Client: My target is an HTH cro/C1-type domain-containing protein from Aureimonas: MNGRAVLKPERLDHDLGQCLRRLRKARNIPLPMFAQRIGVSDADARSYEDGTCRIPARVLRRAAEILGVHVSDLFRADAVSDAEPPPTIH

My starting design is a 69-residue minibinder: SYEARQAFIAMLRQRLPEGKAAVKARGKGVERLEKMLEYVEPWLERAEELSNEELDFVGLILQTVYDAQ

Computed backbone of the complex, before any changes:
């Protein structure tokens, strides 16, 4: 239909969006900069992070690249562990 | 080419149920793999609307599920 995903949001979209938001914030990337880098409007980036629509494949691929993670890392049930780097060991 | 693209789409559409069967057979620790399959399924149903780059990414996701088996 239009540029937003025609698919109804599911729980996976909420989990995926929360993971993206946590990873983005952990890397200190402002939302407008993230939106520019993944090639979408600020409003669309907010929608993807809120999980209110299915992230297009083009966008998800680019998001994984910008965040420096493998795509499979975005589908973990426990997104909190991805948002907090391990402590430095000396 | 159009013909190579259509063959690739057909191959991915065949691989999806194979991936689902492999995940079901594994049975444990598969929640991430199930989410990955759930993500790609609607896009693959509409594969003719995707760019070549998007099809490649869908293929990468399916291959990742296979490799985890």
């Amino acid at each position: 239909m239009n540029g937003r995903a025609v698919l109804k949001p599911e729980r996976l979209d909420h989990d995926l969006g929360q993971c993206l938001r946590r990873l983005r914030k952990a890397r200190n990337i402002p939302l407008p900069m993230f939106a520019q880098r993944i090639g979408v409007s600020d409003a669309d980036a907010r929608s993807y992070e809120d999980g209110t629509c299915r992230i297009p494949a083009r966008v998800l691929r680019r998001a994984a690249e910008i965040l420096g993670v493998h795509v499979s890392d975005l589908f973990r049930a426990d997104a909190v562990s991805d948002a907090e780097p391990p402590p430095t060991i000396h | 080419s159009y013909e190579a693209r259509q063959a690739f789409i057909a191959m991915l559409r065949q691989r999806l149920p194979e991936g689902k069967a492999a995940v079901k057979a594994r049975g444990k620790g598969v929640e991430r793999l199930e989410k990955m399959l759930e993500y790609v399924e609607p896009w693959l149903e509409r594969a003719e609307e995707l760019s070549n780059e998007e099809l490649d990414f869908v293929g990468l996701i399916l291959q990742t599920v296979y490799d985890a088996q």

How does it sit?

Consultant: Every structure and binding effect I describe is computed, not measured. The binder uses its second and third helices. On helix 2, Tyr39 lies among the target's Leu12, Leu16, Arg54, Leu60 and Phe75, while Trp43 meets Leu7, Arg54 and Pro56. On helix 3, Phe57 rests against the target's Ala57, Leu60, Arg61 and Val71.

Client: What does Glu38Val do in the binder?

Consultant: Predicted affinity is higher, making this variant the incumbent. The glutamate on helix 2 lies against the target's Leu12, close to the similarly charged Glu10. Valine keeps the leucine contact, and probably helps by removing the repulsion and offering a nonpolar surface.

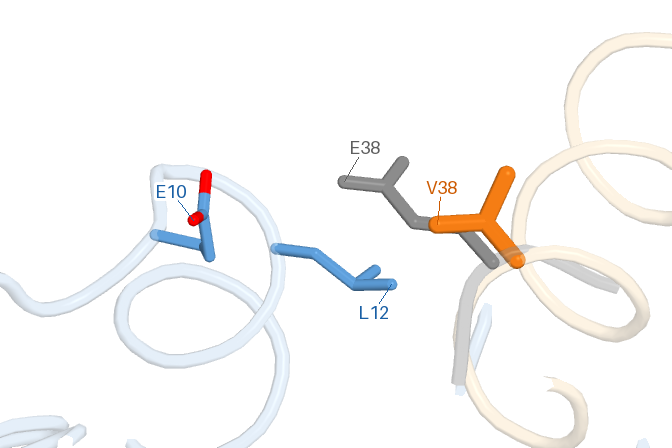
Glu38Val near the target's Glu10 and Leu12, with the old side chain gray, the new one orange and target residues blue. Each close-up shows one of several predicted models, with close polar atoms joined by dashes; the discussion ignores those that don't recur across predictions.

Client: With Val38 in place, what about Trp43Tyr?

Consultant: Computed binding goes down, so Trp43 stays. Both rings hydrogen-bond to the backbone of the target's Ile55 and touch Ala57, but tyrosine loses the contacts tryptophan now makes with Pro56 and Leu60. In this setting, the smaller ring may cover too little.

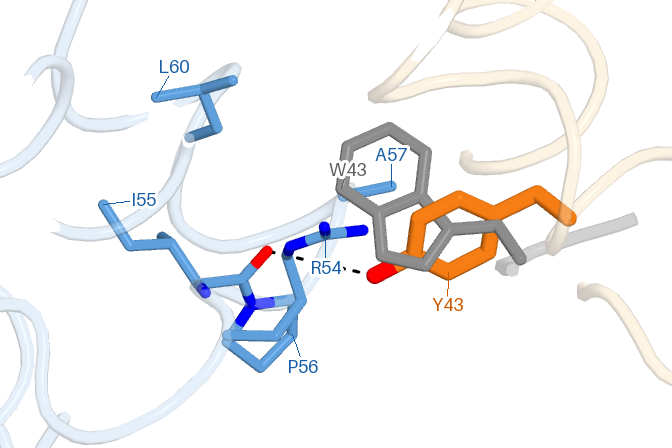
Trp43Tyr beside the target's Ile55, Pro56, Ala57 and Leu60.

Client: And Glu31Asp?

Consultant: Predicted affinity is about the same, and the incumbent stands. Glu31, on helix 2, has no steady partner, and the shorter aspartate only grazes the target's Ala77.

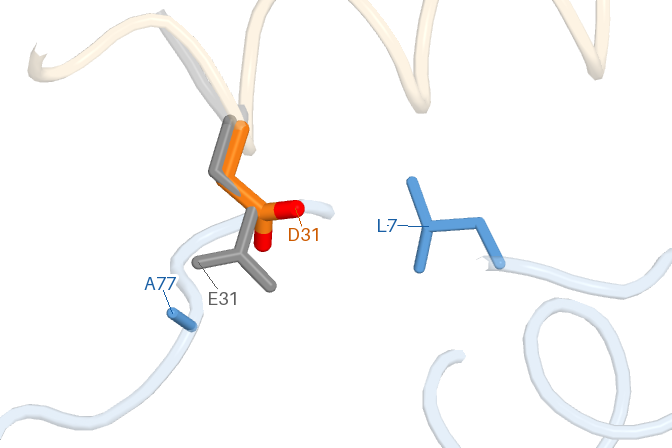
Glu31Asp with the target's Leu7 and Ala77.

Client: How does Lys35Leu fare?

Consultant: Predicted affinity is lower, so we keep lysine. It reaches from helix 2 to the target's Leu12 and Phe75, whereas leucine touches only Leu12. The binder's Tyr39 also loses its hydrogen bonds with Arg54. Reach may matter more here than being nonpolar.

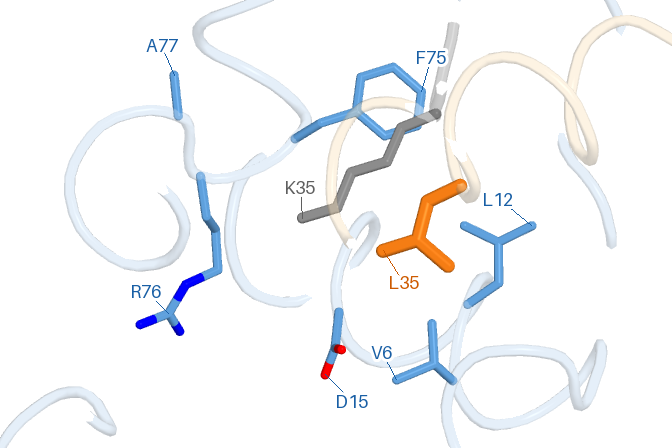
Lys35Leu among the target's Leu12, Asp15 and Phe75.

Client: What about Glu53Gln, on helix 3?

Consultant: Computed binding hardly moves, and the mutation is dropped. Charged or neutral, this side chain only brushes the target's Arg61. The binder's Tyr39 again loses its hydrogen bonds with Arg54, here at no evident cost, so that loss alone may not explain the Lys35Leu result.

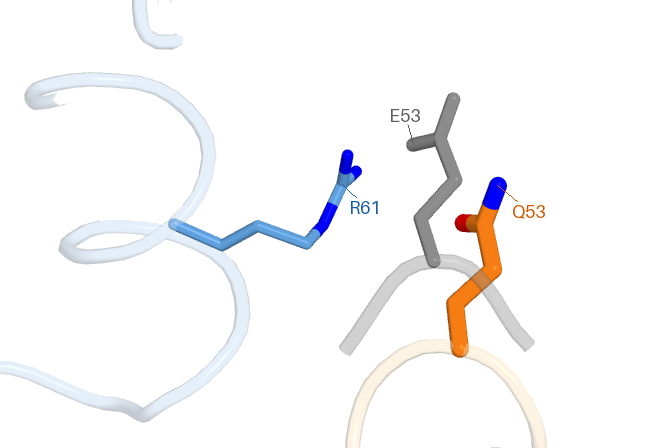
Glu53Gln next to the target's Arg61.

Client: And Arg32Asn?

Consultant: Predicted affinity is essentially unchanged, so Arg32 remains. From helix 2 it touches the target's Ser72, Phe75 and Arg76, putting positive charges close together. Asparagine keeps only Phe75, so lost contact may offset the relief from repulsion.

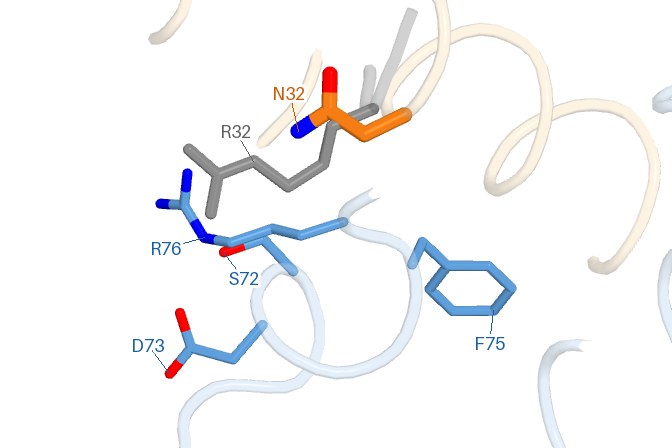
Arg32Asn near the target's Ser72, Phe75 and Arg76.

Client: What happens with Leu60Met in the binder?

Consultant: Computed binding stays level, and the incumbent holds. Methionine on helix 3 settles against the target's Val71, which leucine only skims, but the binder's Tyr39 loses some contact with Arg54.

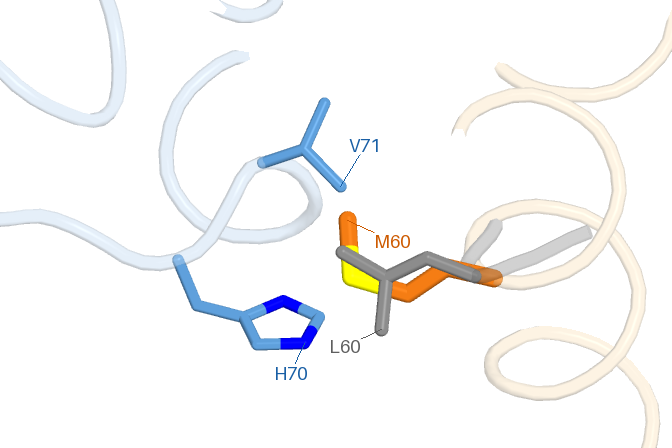
Leu60Met beside the target's His70 and Val71.

Client: How about Pro42Leu?

Consultant: Predicted affinity is much higher, and this becomes the incumbent. Proline touches the target's Arg54; leucine keeps that contact and reaches Pro9 too. The binder's Glu34 now meets Leu7, and Tyr39 trades hydrogen bonds with Arg54 and Ile55 for ones to the backbone of Leu12 and Asp13. The added nonpolar contact probably helps, and removing proline, which lacks a backbone NH, may let helix 2 settle better.

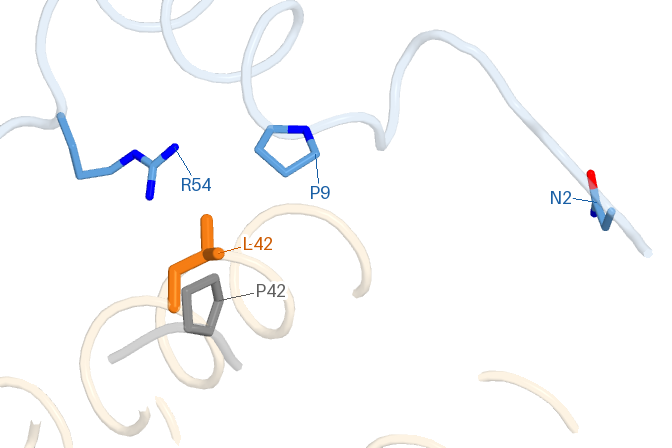
Pro42Leu with the target's Pro9 and Arg54.

Client: On that background, what does Arg32Gln do?

Consultant: There is no clear change in computed binding, so it is not adopted. Glutamine keeps the target's Phe75 and Arg76, removes the like-charge pairing and hydrogen-bonds to the Ser72 backbone. These contacts don't explain the lack of gain.

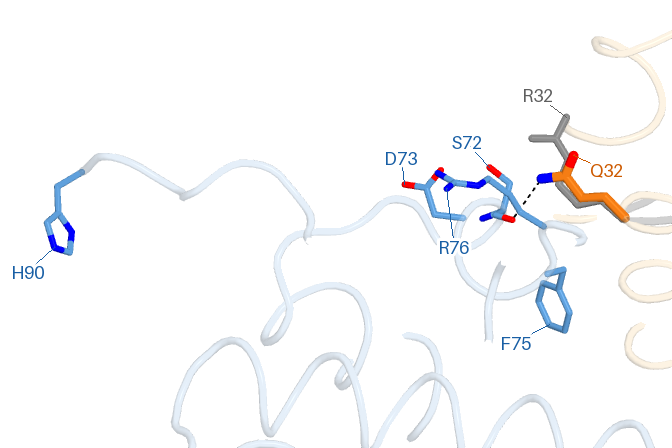
Arg32Gln among the target's Ser72, Phe75 and Arg76.

Client: And Tyr39His+Glu53Asp?

Consultant: The pair lowers predicted affinity, and neither is kept. Histidine still touches the target's Leu12, Leu16 and Phe75, but loses Arg54 and tyrosine's hydrogen bonds to Leu12 and Asp13. Asp53 forms a salt bridge with Arg61, which glutamate only brushes. I suspect the loss of tyrosine, though neither mutation is isolated.

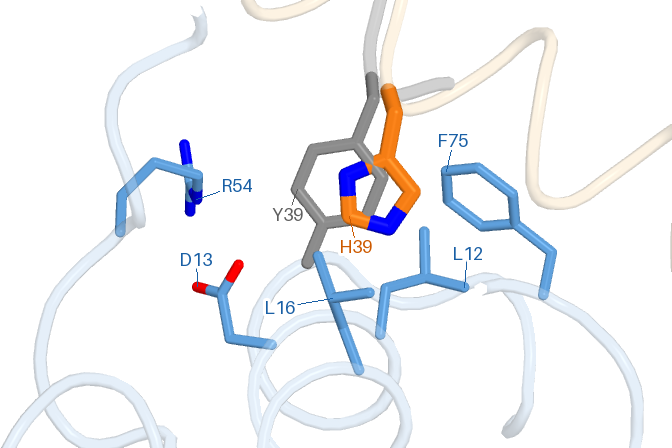
Tyr39His with the target's Leu12, Asp13, Leu16, Arg54 and Phe75.

Client: What about Trp43Tyr+Gly59Tyr?

Consultant: Computed binding goes up, and both join the incumbent. Tyr43 keeps the hydrogen bond to the target's Ile55 backbone and the contacts with Pro56 and Ala57, giving up Leu60. Position 59, on helix 3, has no steady target contact before or after, though replacing glycine may stabilize the helix. Trp43Tyr alone lowers predicted affinity with Pro42 present, but this variant has Leu42, so neither mutation can take the credit.

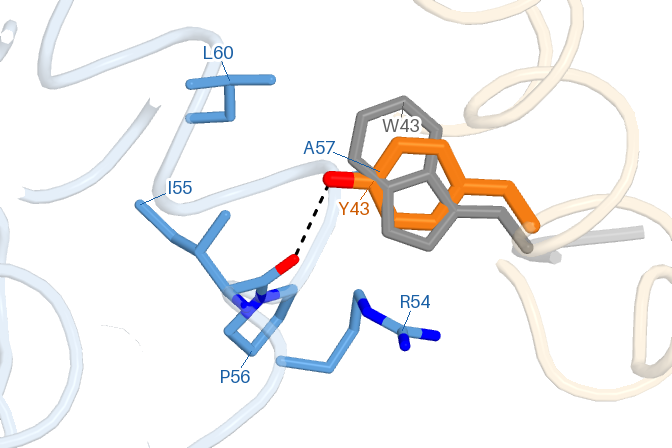
Trp43Tyr near the target's Ile55, Pro56, Ala57 and Leu60.

Client: How does Glu34Gln compare?

Consultant: Predicted affinity is far lower, so Glu34 stays. From helix 2, glutamate touches the target's Leu7 and forms a salt bridge with Arg4. Glutamine, similar in size but neutral, keeps Leu7 and loses the bridge. With no other contact changing, the charge looks responsible.

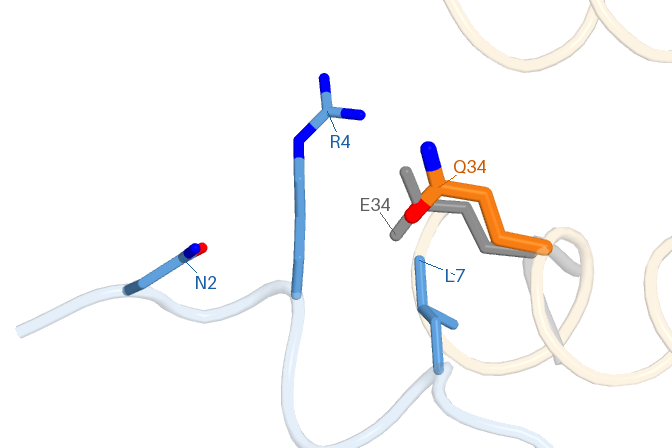
Glu34Gln beside the target's Arg4 and Leu7.

Client: And Tyr43Val?

Consultant: Down goes computed binding, and tyrosine is retained. Valine loses the hydrogen bond to the target's Ile55 and the Pro56 contact, and only grazes Ala57. The binder's Glu31 and Glu34 also lose Val6 and Leu7, although Lys35 gains a salt bridge with Asp15. A short side chain without a hydrogen-bond donor seems ill-suited to this loop.

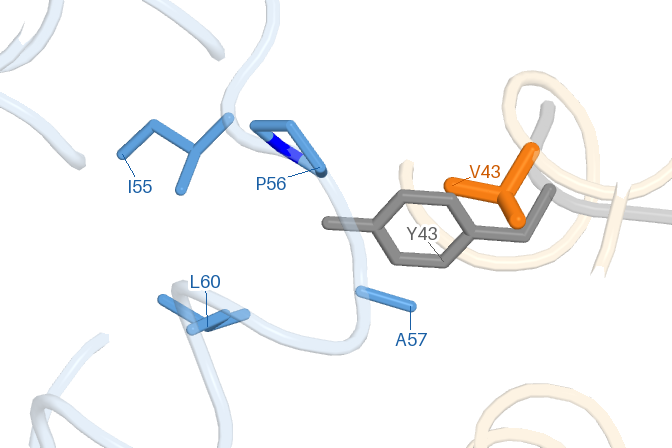
Tyr43Val facing the target's Ile55, Pro56 and Ala57.

Client: What does Tyr43Ile+Glu53Tyr give?

Consultant: Lower predicted affinity, leaving the incumbent in place. Isoleucine makes only glancing contact with the target's Ile55 and Ala57, without the hydrogen bond. Tyr53 goes well beyond glutamate's light touch, lying against Arg58 and Arg61 and hydrogen-bonding to Glu65. The resemblance to Tyr43Val suggests position 43 is the problem, but the effects can't be separated.

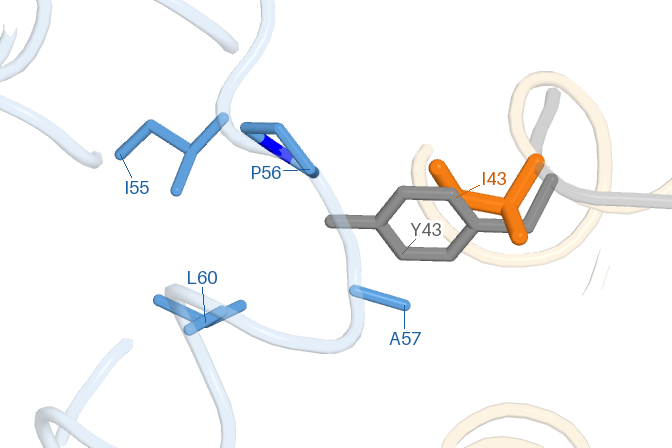
Tyr43Ile facing the target's Ile55, Pro56 and Ala57.

Client: How about Leu42Met?

Consultant: Computed binding is comparable, so leucine stays. Both touch the target's Pro9 and Arg54, suggesting that either nonpolar side chain fills this space.

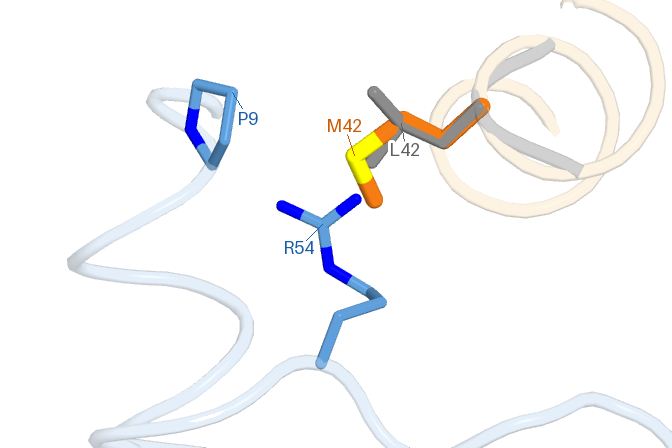
Leu42Met with the target's Pro9 and Arg54.

Client: And Arg32Gln on the present incumbent?

Consultant: Predicted affinity is again little changed, and arginine remains. Glutamine keeps the target's Phe75 and Arg76, sheds the repulsion and gains the Ser72 backbone hydrogen bond, while the binder's Tyr39 loses its bond to Leu12.

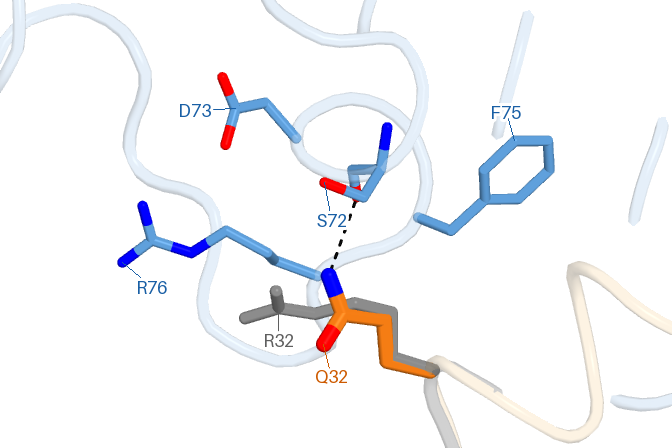
Arg32Gln next to the target's Ser72, Phe75 and Arg76.

Client: Which design is best overall?

Consultant: The one carrying Glu38Val+Pro42Leu+Trp43Tyr+Gly59Tyr, with a confidently modelled interface and far higher predicted affinity than the start: SYEARQAFIAMLRQRLPEGKAAVKARGKGVERLEKMLVYVELYLERAEELSNEELDFVYLILQTVYDAQ

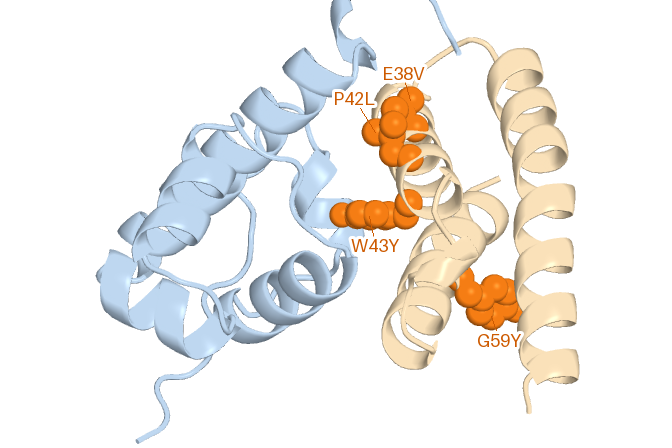
The final complex, with the target pale blue, the binder pale orange and side chains that differ from the start as orange spheres.

Client: What does this target want from a binder?

Consultant: On binder helix 2, the predictions favor a negative charge at 34 facing the target's Arg4, a nonpolar residue such as valine at 38 against Leu12, and leucine or methionine at 42 against Pro9 and Arg54. They favor lysine's reach at 35 and an aromatic residue at 43 that hydrogen-bonds to the Ile55 backbone. Tyrosine at 39, between the target's Leu12, Asp13, Leu16 and Phe75, also looks worth keeping, and Tyr59 is supported only together with Tyr43.

The binder's Met36 against Phe75, Glu54 against Arg58, and Phe57 and Ile61 against Val71 also carry the modelled interface, but no variant tests them. The single mutations at 31, 32, 53 and 60 make little predicted difference. The predictions argue against neutralizing Glu34, placing an acid at 38 near the target's Glu10, shortening Lys35 to leucine, keeping proline at 42, or putting a small branched side chain at 43.